Tuning a nanobody against a DUF2218 domain

The target is a DUF2218 domain-containing protein from Alphaproteobacteria. Its site is mostly helical, spanning parts of Q19 to K27 and R69 to F81, with F41 on a strand and L28, F83 and R84 in loops.

Target sequence: MTKTIATVPTEHGWKYVQQLCKHWSHKLEVDLGDQKGTVKFDNAIAVMTCDEAGLTVTIEAESEDLLERFKGVVSSHLDRFAFREAPLPFDWKPA

The binder is a nanobody, numbered sequentially rather than by an antibody scheme.

Starting sequence: QVQLVESGGGLVQPGGRLRLSCAASGFTSSIHLMQWYRQSPGTERELVAAIVAEENSTDYGDSVKGRFTISRDNAKTTVYLEMNSLKPEDTATYYCSALAPIGFYWGRGTQVTVSS

A model of the two together, with the target as the first chain:
Amino acid sequence: MTKTIATVPTEHGWKYVQQLCKHWSHKLEVDLGDQKGTVKFDNAIAVMTCDEAGLTVTIEAESEDLLERFKGVVSSHLDRFAFREAPLPFDWKPA
Amino acid sequence: QVQLVESGGGLVQPGGRLRLSCAASGFTSSIHLMQWYRQSPGTERELVAAIVAEENSTDYGDSVKGRFTISRDNAKTTVYLEMNSLKPEDTATYYCSALAPIGFYWGRGTQVTVSS
């Protein structure tokens, strides 16, 4: 499986994670914990965590094509909630 | 099936006002985020206003802040954009948008033209 990680320096990350997880909870399996949201897609998992460094997103997918797709899905949906500071500077790295 | 239908566009003189409506149908759950975007020829779509349902909180693009107001009806099925003190720079196609699970829903747009 393939995996990627990005950290975005934002003071509002936890707000975006909560909003996005609530949005997806109607259709997807979502686990929302303390400063952490986990979302299960078909053939991929996204984990979003928040701390003093900002918002960290980890995506694990079954293929490179799926990984690229879900990088786009997660970043575009976060950008919608983060519209005052979008586009968020996702710097995706191999994990 | 989800549909977003905009209405209320038209031709108006500078300093005028318009009210846009976005009728939402086919949603199986509460709509958490509704946004208005606009696009002029030769430009990218630009965010105009957003409303987050749970908090009934709103926000605006800098160029329209203080002139435009986004709101929802009590049934939360229609979103409005009140546009006051319109300027020629506000001329654009205005689109309503909402989140989908993987992508986004968009209306077809309504034209607003501000010209003397």

All structures and binding outcomes here are computed, and none is backed by experiment. Each design is compared with the parent sequence, the best so far. Mutations are always in the binder.

Problem: If we swap in L33Y and F104V, is the binder predicted to hold the target any differently?

Solution: Yes, its predicted hold weakens. In the parent, L33 in CDR1 rests against target R80 and F81, while F104 in CDR3 covers target S76, H77 and R80. The variant cannot be placed reliably, so its contacts are unknown and neither mutation can be singled out.

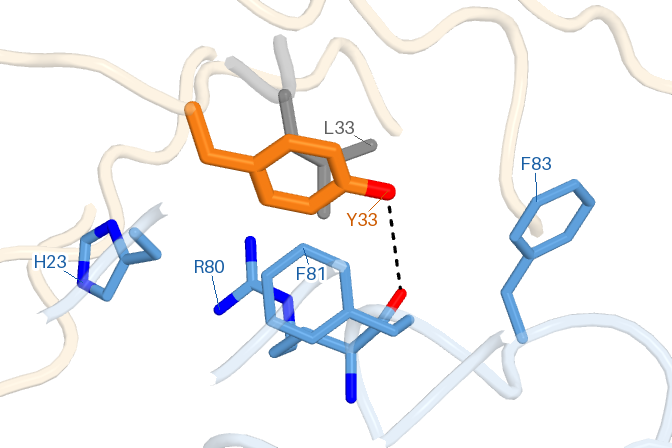
L33Y near target H23, R80, F81 and F83, with the old side chain gray, the new one orange and target residues blue. Only one of the repeated predictions is pictured each time, with dashes for its possible hydrogen bonds; the description keeps to bonds found in a majority of the models.

Problem: Is the predicted effect of L99V with P101V, both in CDR3, enhancing, neutral or detrimental?

Solution: Neutral, by prediction. The shorter V99 keeps target H23, H77 and R80 but misses F81, and binder S29 leaves target H26. V101 retains proline's contacts with target W24 and K27, reaches L28 and adds a backbone hydrogen bond to H77. Gains and losses may cancel, and the parent stays.

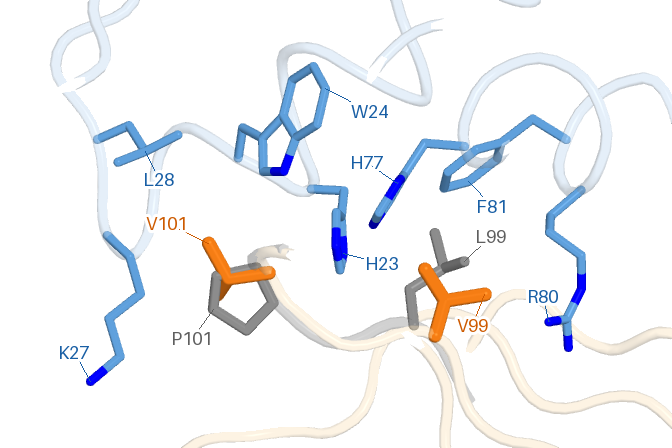
P101V and L99V with target H23, W24, K27, L28, H77, R80 and F81.

Problem: Do A100G, P101V and F104I together give a predicted gain of affinity?

Solution: Yes, predicted affinity improves. G100 preserves alanine's backbone hydrogen bonds to target H23 and H77. V101 again adds L28 and the bond to H77, plausibly because valine has the backbone NH that proline lacks. I104 keeps target S76 and R80 but releases H77. Elsewhere, binder S29 shifts from target H26 to K27, and binder E54 hydrogen-bonds to H26. The credit cannot be divided here, and all three mutations enter the parent sequence.

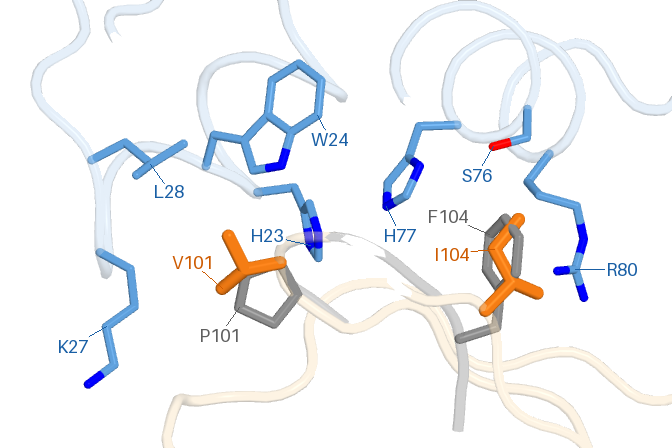
P101V and F104I with target W24, K27, L28, S76, H77 and R80.

Problem: Does the modelled hold change with E55M and G103T?

Solution: Not really; it is predicted to stay about the same. In CDR2, neutral methionine gives up the salt bridge between E55 and target K22, perhaps tolerably because binder E54 also pairs with that lysine. In CDR3, threonine only grazes target H77, as glycine does. Neither is kept.

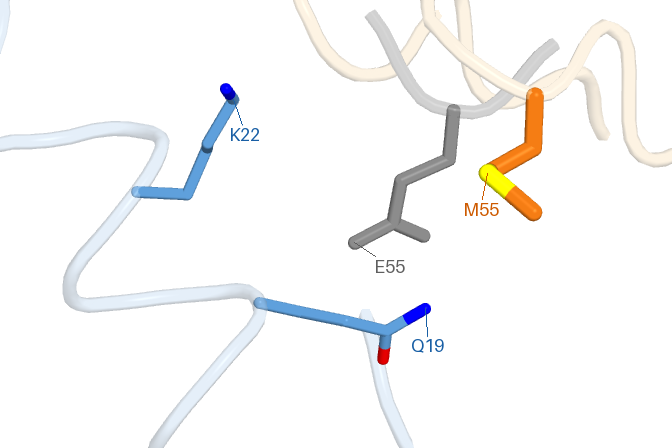
E55M beside target Q19 and K22.

Problem: How would you classify I102L with I104Y for predicted affinity: enhancing, neutral or detrimental?

Solution: Detrimental, in the model. L102 meets target F41 and V73 just as isoleucine does, but Y104 retains R80 and loses S76. A bulky ring may fit this helix surface less well, although the pair does not isolate that effect. The parent stands.

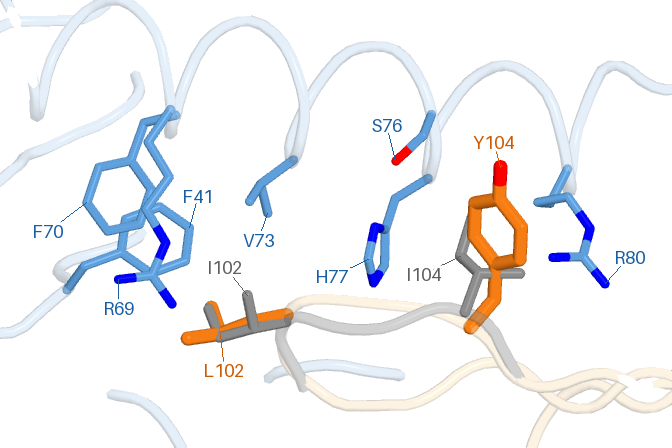
I102L and I104Y with target F41, V73, S76, H77 and R80.

Problem: Is D59T with I104R a predicted gain-of-affinity combination?

Solution: No, predicted affinity falls sharply. In the parent, D59 in CDR2 lies against target F83 and forms a salt bridge with R84, while I104 touches target S76 and R80. The variant has no trustworthy binding orientation. Removing an acid beside one arginine and adding positive charge beside another could each be responsible.

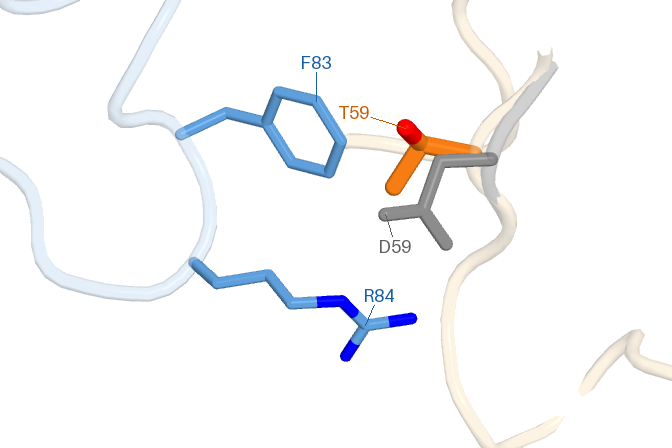
D59T, laid onto the earlier design's pose, with target F83 and R84.

Problem: With S29A and E55R swapped in, is the binder expected to hold on differently?

Solution: Not really; the predicted hold is similar. Alanine in CDR1 touches target K27 as serine does. R55 makes no lasting contact, forfeiting the salt bridge to target K22, and binder E54 loses its hydrogen bond to target H26. The acid at 55 again looks dispensable, but the parent remains.

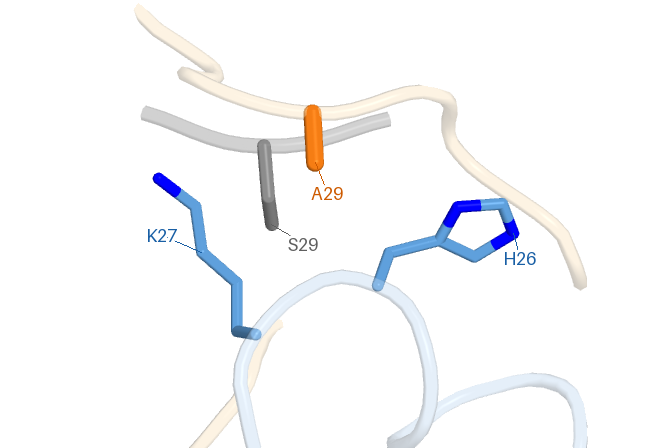
S29A beside target H26 and K27.

Problem: Are I102L and G103D together predicted to be enhancing, neutral or detrimental?

Solution: The prediction is enhancing. L102 stays against target F41 but loses V73, and D103 merely brushes target H77, like glycine before it. These contacts do not explain the gain. Negative charge might suit this basic site, but that is conjecture. Both mutations join the parent sequence.

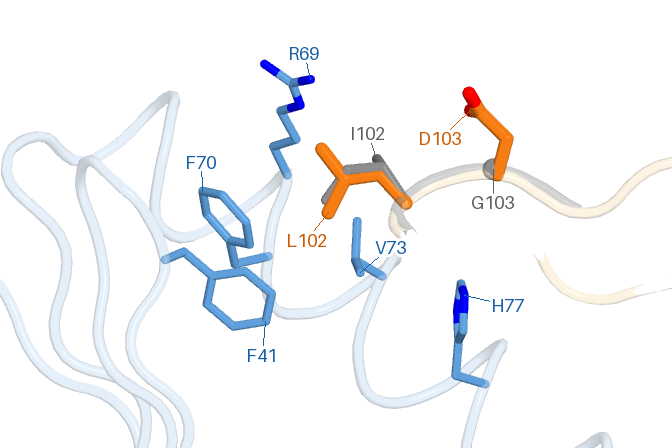
I102L and G103D with target F41, R69, F70, V73 and H77.

Problem: Is S30Q a gain-of-affinity substitution in the model?

Solution: No, predicted affinity is essentially unchanged. Serine and glutamine at this CDR1 position both skim target H26, so the longer side chain apparently finds nothing more to hold. Serine stays.

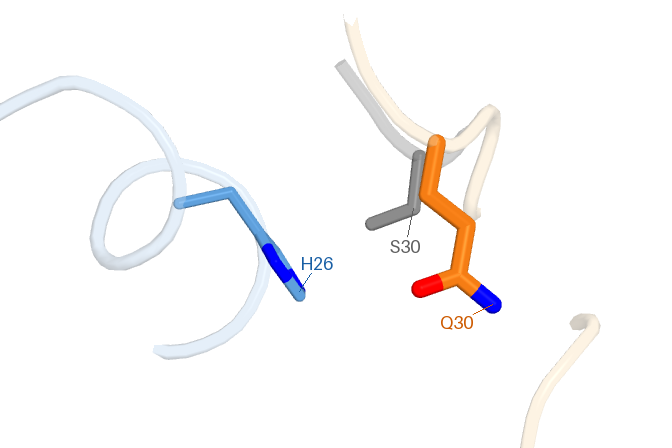
S30Q beside target H26.

Problem: If we swap in H32Y, does the predicted hold differ?

Solution: Yes, the binder is predicted to hold on better. H32 in CDR1 lies against target K22, H23 and F81. Tyrosine keeps these and extends to Q19, while binder L102 regains target V73. The larger ring probably covers the helix face more fully. This mutation earns the gain alone and enters the parent sequence.

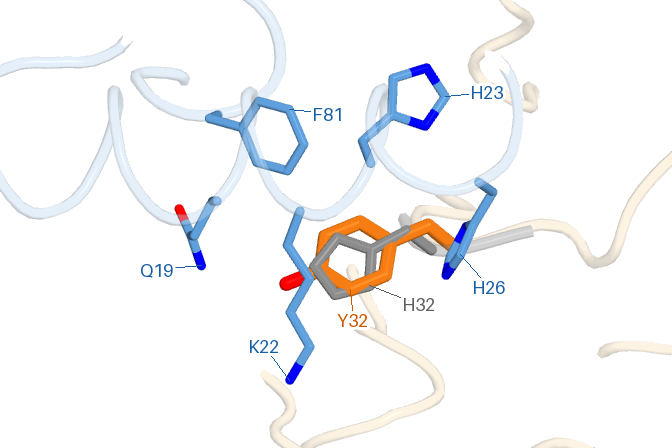
H32Y with target Q19, K22, H23, H26 and F81.

Problem: Classify the predicted effect of G100E: enhancing, neutral or detrimental?

Solution: Strongly detrimental, by prediction. The backbone of G100 hydrogen-bonds to target H23 and H77, whereas E100 keeps only the bond to H23. Binder L102 loses target V73, and I104 picks up H77. Since alanine and glycine each support both bonds, a long, charged side chain probably disturbs the close fit of the loop. Glycine stays.

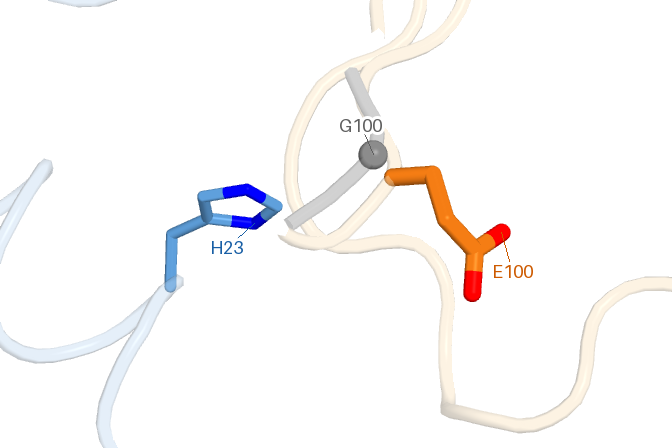
G100E beside target H23.

Problem: Do E54Y and L99V together raise predicted affinity?

Solution: No, they reduce it in the model. E54 in CDR2 lies along target K22, forms a salt bridge with it and hydrogen-bonds to H26; tyrosine sustains none of this. V99 again falls short of target F81. Binder L102 also loses target V73 as I104 gains H77. Either mutation could account for the decline, and neither is kept.

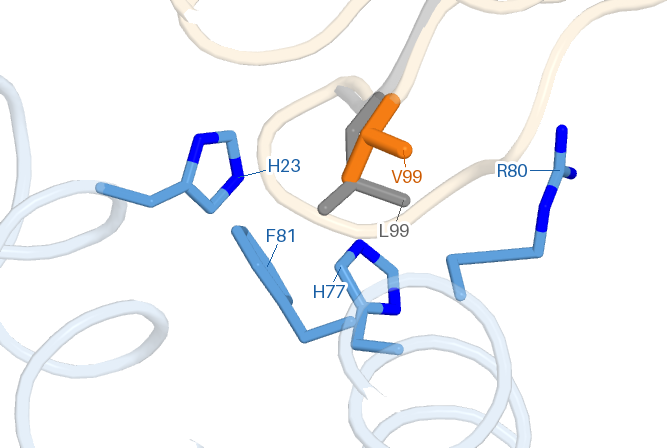
L99V with target H23, H77, R80 and F81.

Problem: Is the binder expected to hold differently with S29F and L99V?

Solution: Yes, its predicted hold loosens. F29 gives up serine's contact with target K27, and V99 loses target H23 and F81. Binder Y32 leaves target Q19, K22 and H23, although binder I31 now meets H26 and K27, and E54 rests on H26. This suggests that CDR1 shifts, at the expense of its tyrosine. The parent stands.

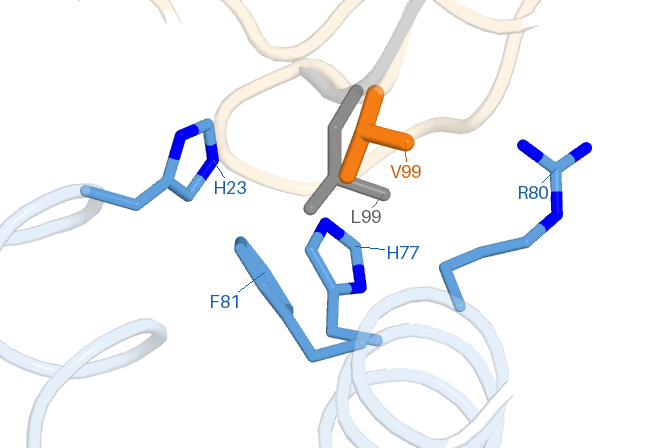
L99V near target H23, H77, R80 and F81.

Problem: Is the combination of L33F, L99H and V101F predicted to be enhancing, neutral or detrimental?

Solution: Severely detrimental, in the model. F33 adds target F83 to R80 and F81, and H99 keeps leucine's partners. F101 adds side-chain contact with target W24 but loses the backbone bond to H77. Binder I104 gains H77, and E54 loses its bond to target H26. The added contacts evidently do not compensate; crowding or burial of the polar histidine may contribute. All are discarded.

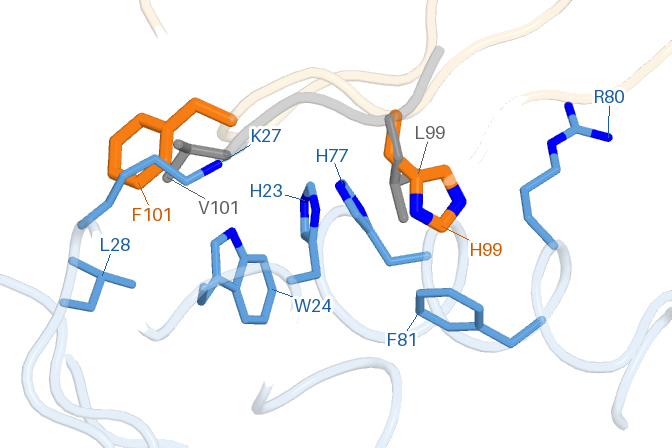
V101F and L99H with target H23, W24, K27, L28, H77, R80 and F81.

Problem: Is the reversion I104F a predicted gain-of-affinity substitution?

Solution: No, predicted affinity drops. Phenylalanine regains target H77 alongside S76 and R80. However, binder S29 loses target K27, E54 loses its bond to H26, and L102 loses V73. The ring seems to win a local contact by unsettling the wider fit. This isolated change supports keeping isoleucine.

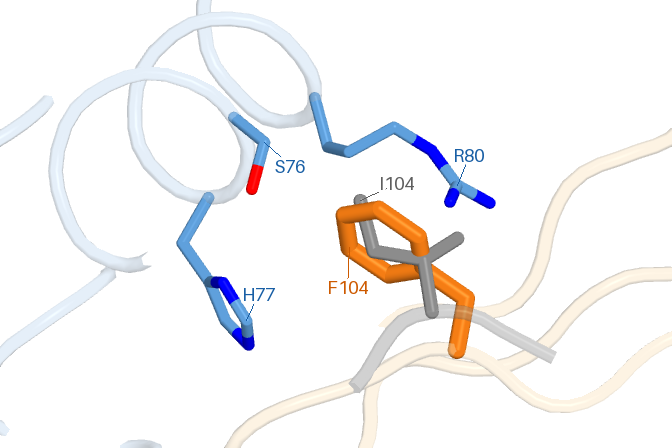
I104F with target S76, H77 and R80.

Problem: Does swapping in S57D alter the modelled hold?

Solution: Not really; the prediction is much as before. Neither residue at this CDR2 position makes a persistent contact with the target, so the added charge appears to have no partner. The parent remains.

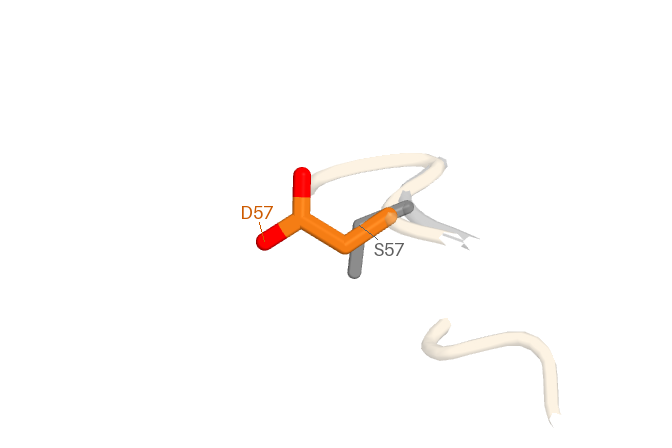
S57D, with no target residue close enough to be drawn.

Problem: For predicted affinity, are S29N, L33N and D103E together enhancing, neutral or detrimental?

Solution: Neutral, in the model. N29 only grazes target K27, N33 keeps F81 but releases R80, and E103 skims H77 as aspartate does. Binder Y32 loses target Q19, K22 and H23, while binder S97 gains a backbone hydrogen bond to R80. The contacts do not explain why these losses are tolerated. None of the mutations is carried forward.

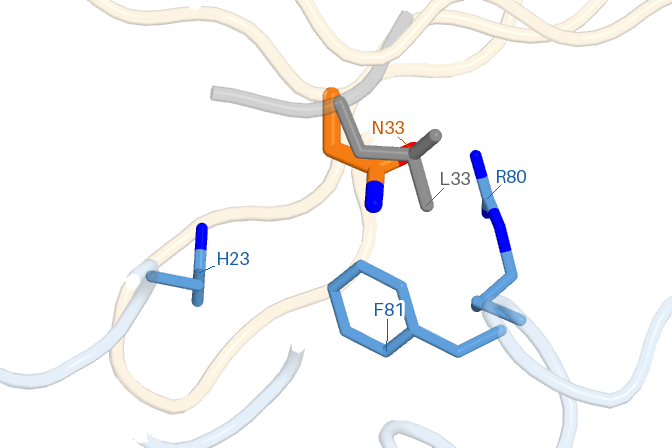
L33N with target H23, R80 and F81.

Problem: Is S29F with E54Y a predicted gain-of-affinity combination?

Solution: No, it lowers predicted affinity. F29 again leaves target K27. Y54 lies against target K22 but lacks glutamate's salt bridge and its hydrogen bond to H26. Binder Y32 loses target Q19, and L102 loses V73. The lost polar interactions are a plausible cause, though neither mutation is tested alone. The parent stays.

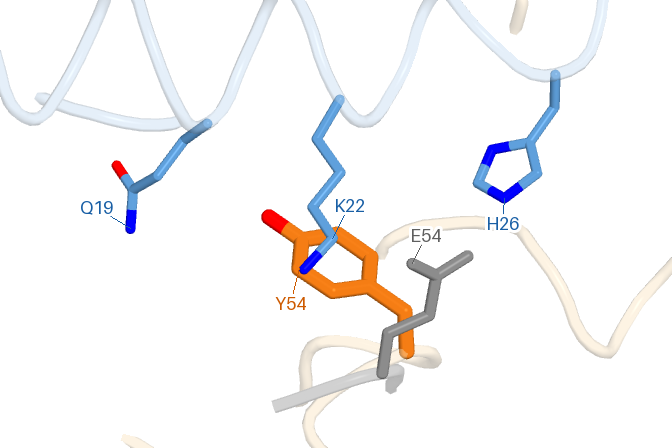
E54Y with target Q19, K22 and H26.

The best design overall carries H32Y, A100G, P101V, I102L, G103D and F104I. It is predicted to bind far better than the start, with a confidently modelled interface.

Final sequence: QVQLVESGGGLVQPGGRLRLSCAASGFTSSIYLMQWYRQSPGTERELVAAIVAEENSTDYGDSVKGRFTISRDNAKTTVYLEMNSLKPEDTATYYCSALGVLDIYWGRGTQVTVSS

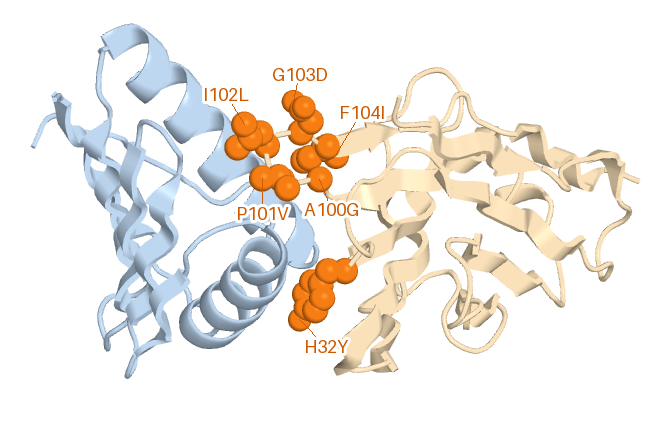
The whole final complex, with the target pale blue, the binder pale orange and side chains that differ from the start as orange spheres.

The predictions favor a closely fitted, largely aliphatic CDR3. Binder L99 spans target H23, H77, R80 and F81. A small residue at 100 and valine at 101 support backbone bonds to target H23, W24 and H77. L102 meets target F41 and V73, and isoleucine outperforms phenylalanine at 104. An acid at 103 accompanies a gain, though its own role is unproven. In CDR1, the favored aromatic is Y32, against target Q19, K22, H23 and F81.

Around this core, the favored design pairs binder E54 with target K22, and binder D59 and D62 with target R84. Binder Q35, Y37 and S97 hydrogen-bond to target R80, and binder L47 rests on F83, although these positions and D62 are untested. Binder positions 30, 55 and 57 tolerate the changes tried.

The predictions argue most directly against glutamate at 100 and phenylalanine at 104. Rings at 29, 33, 54, 99 and 101, tyrosine or arginine at 104, and loss of the acid at 59 also appear in poorer designs, but only alongside other mutations, so those warnings are less certain.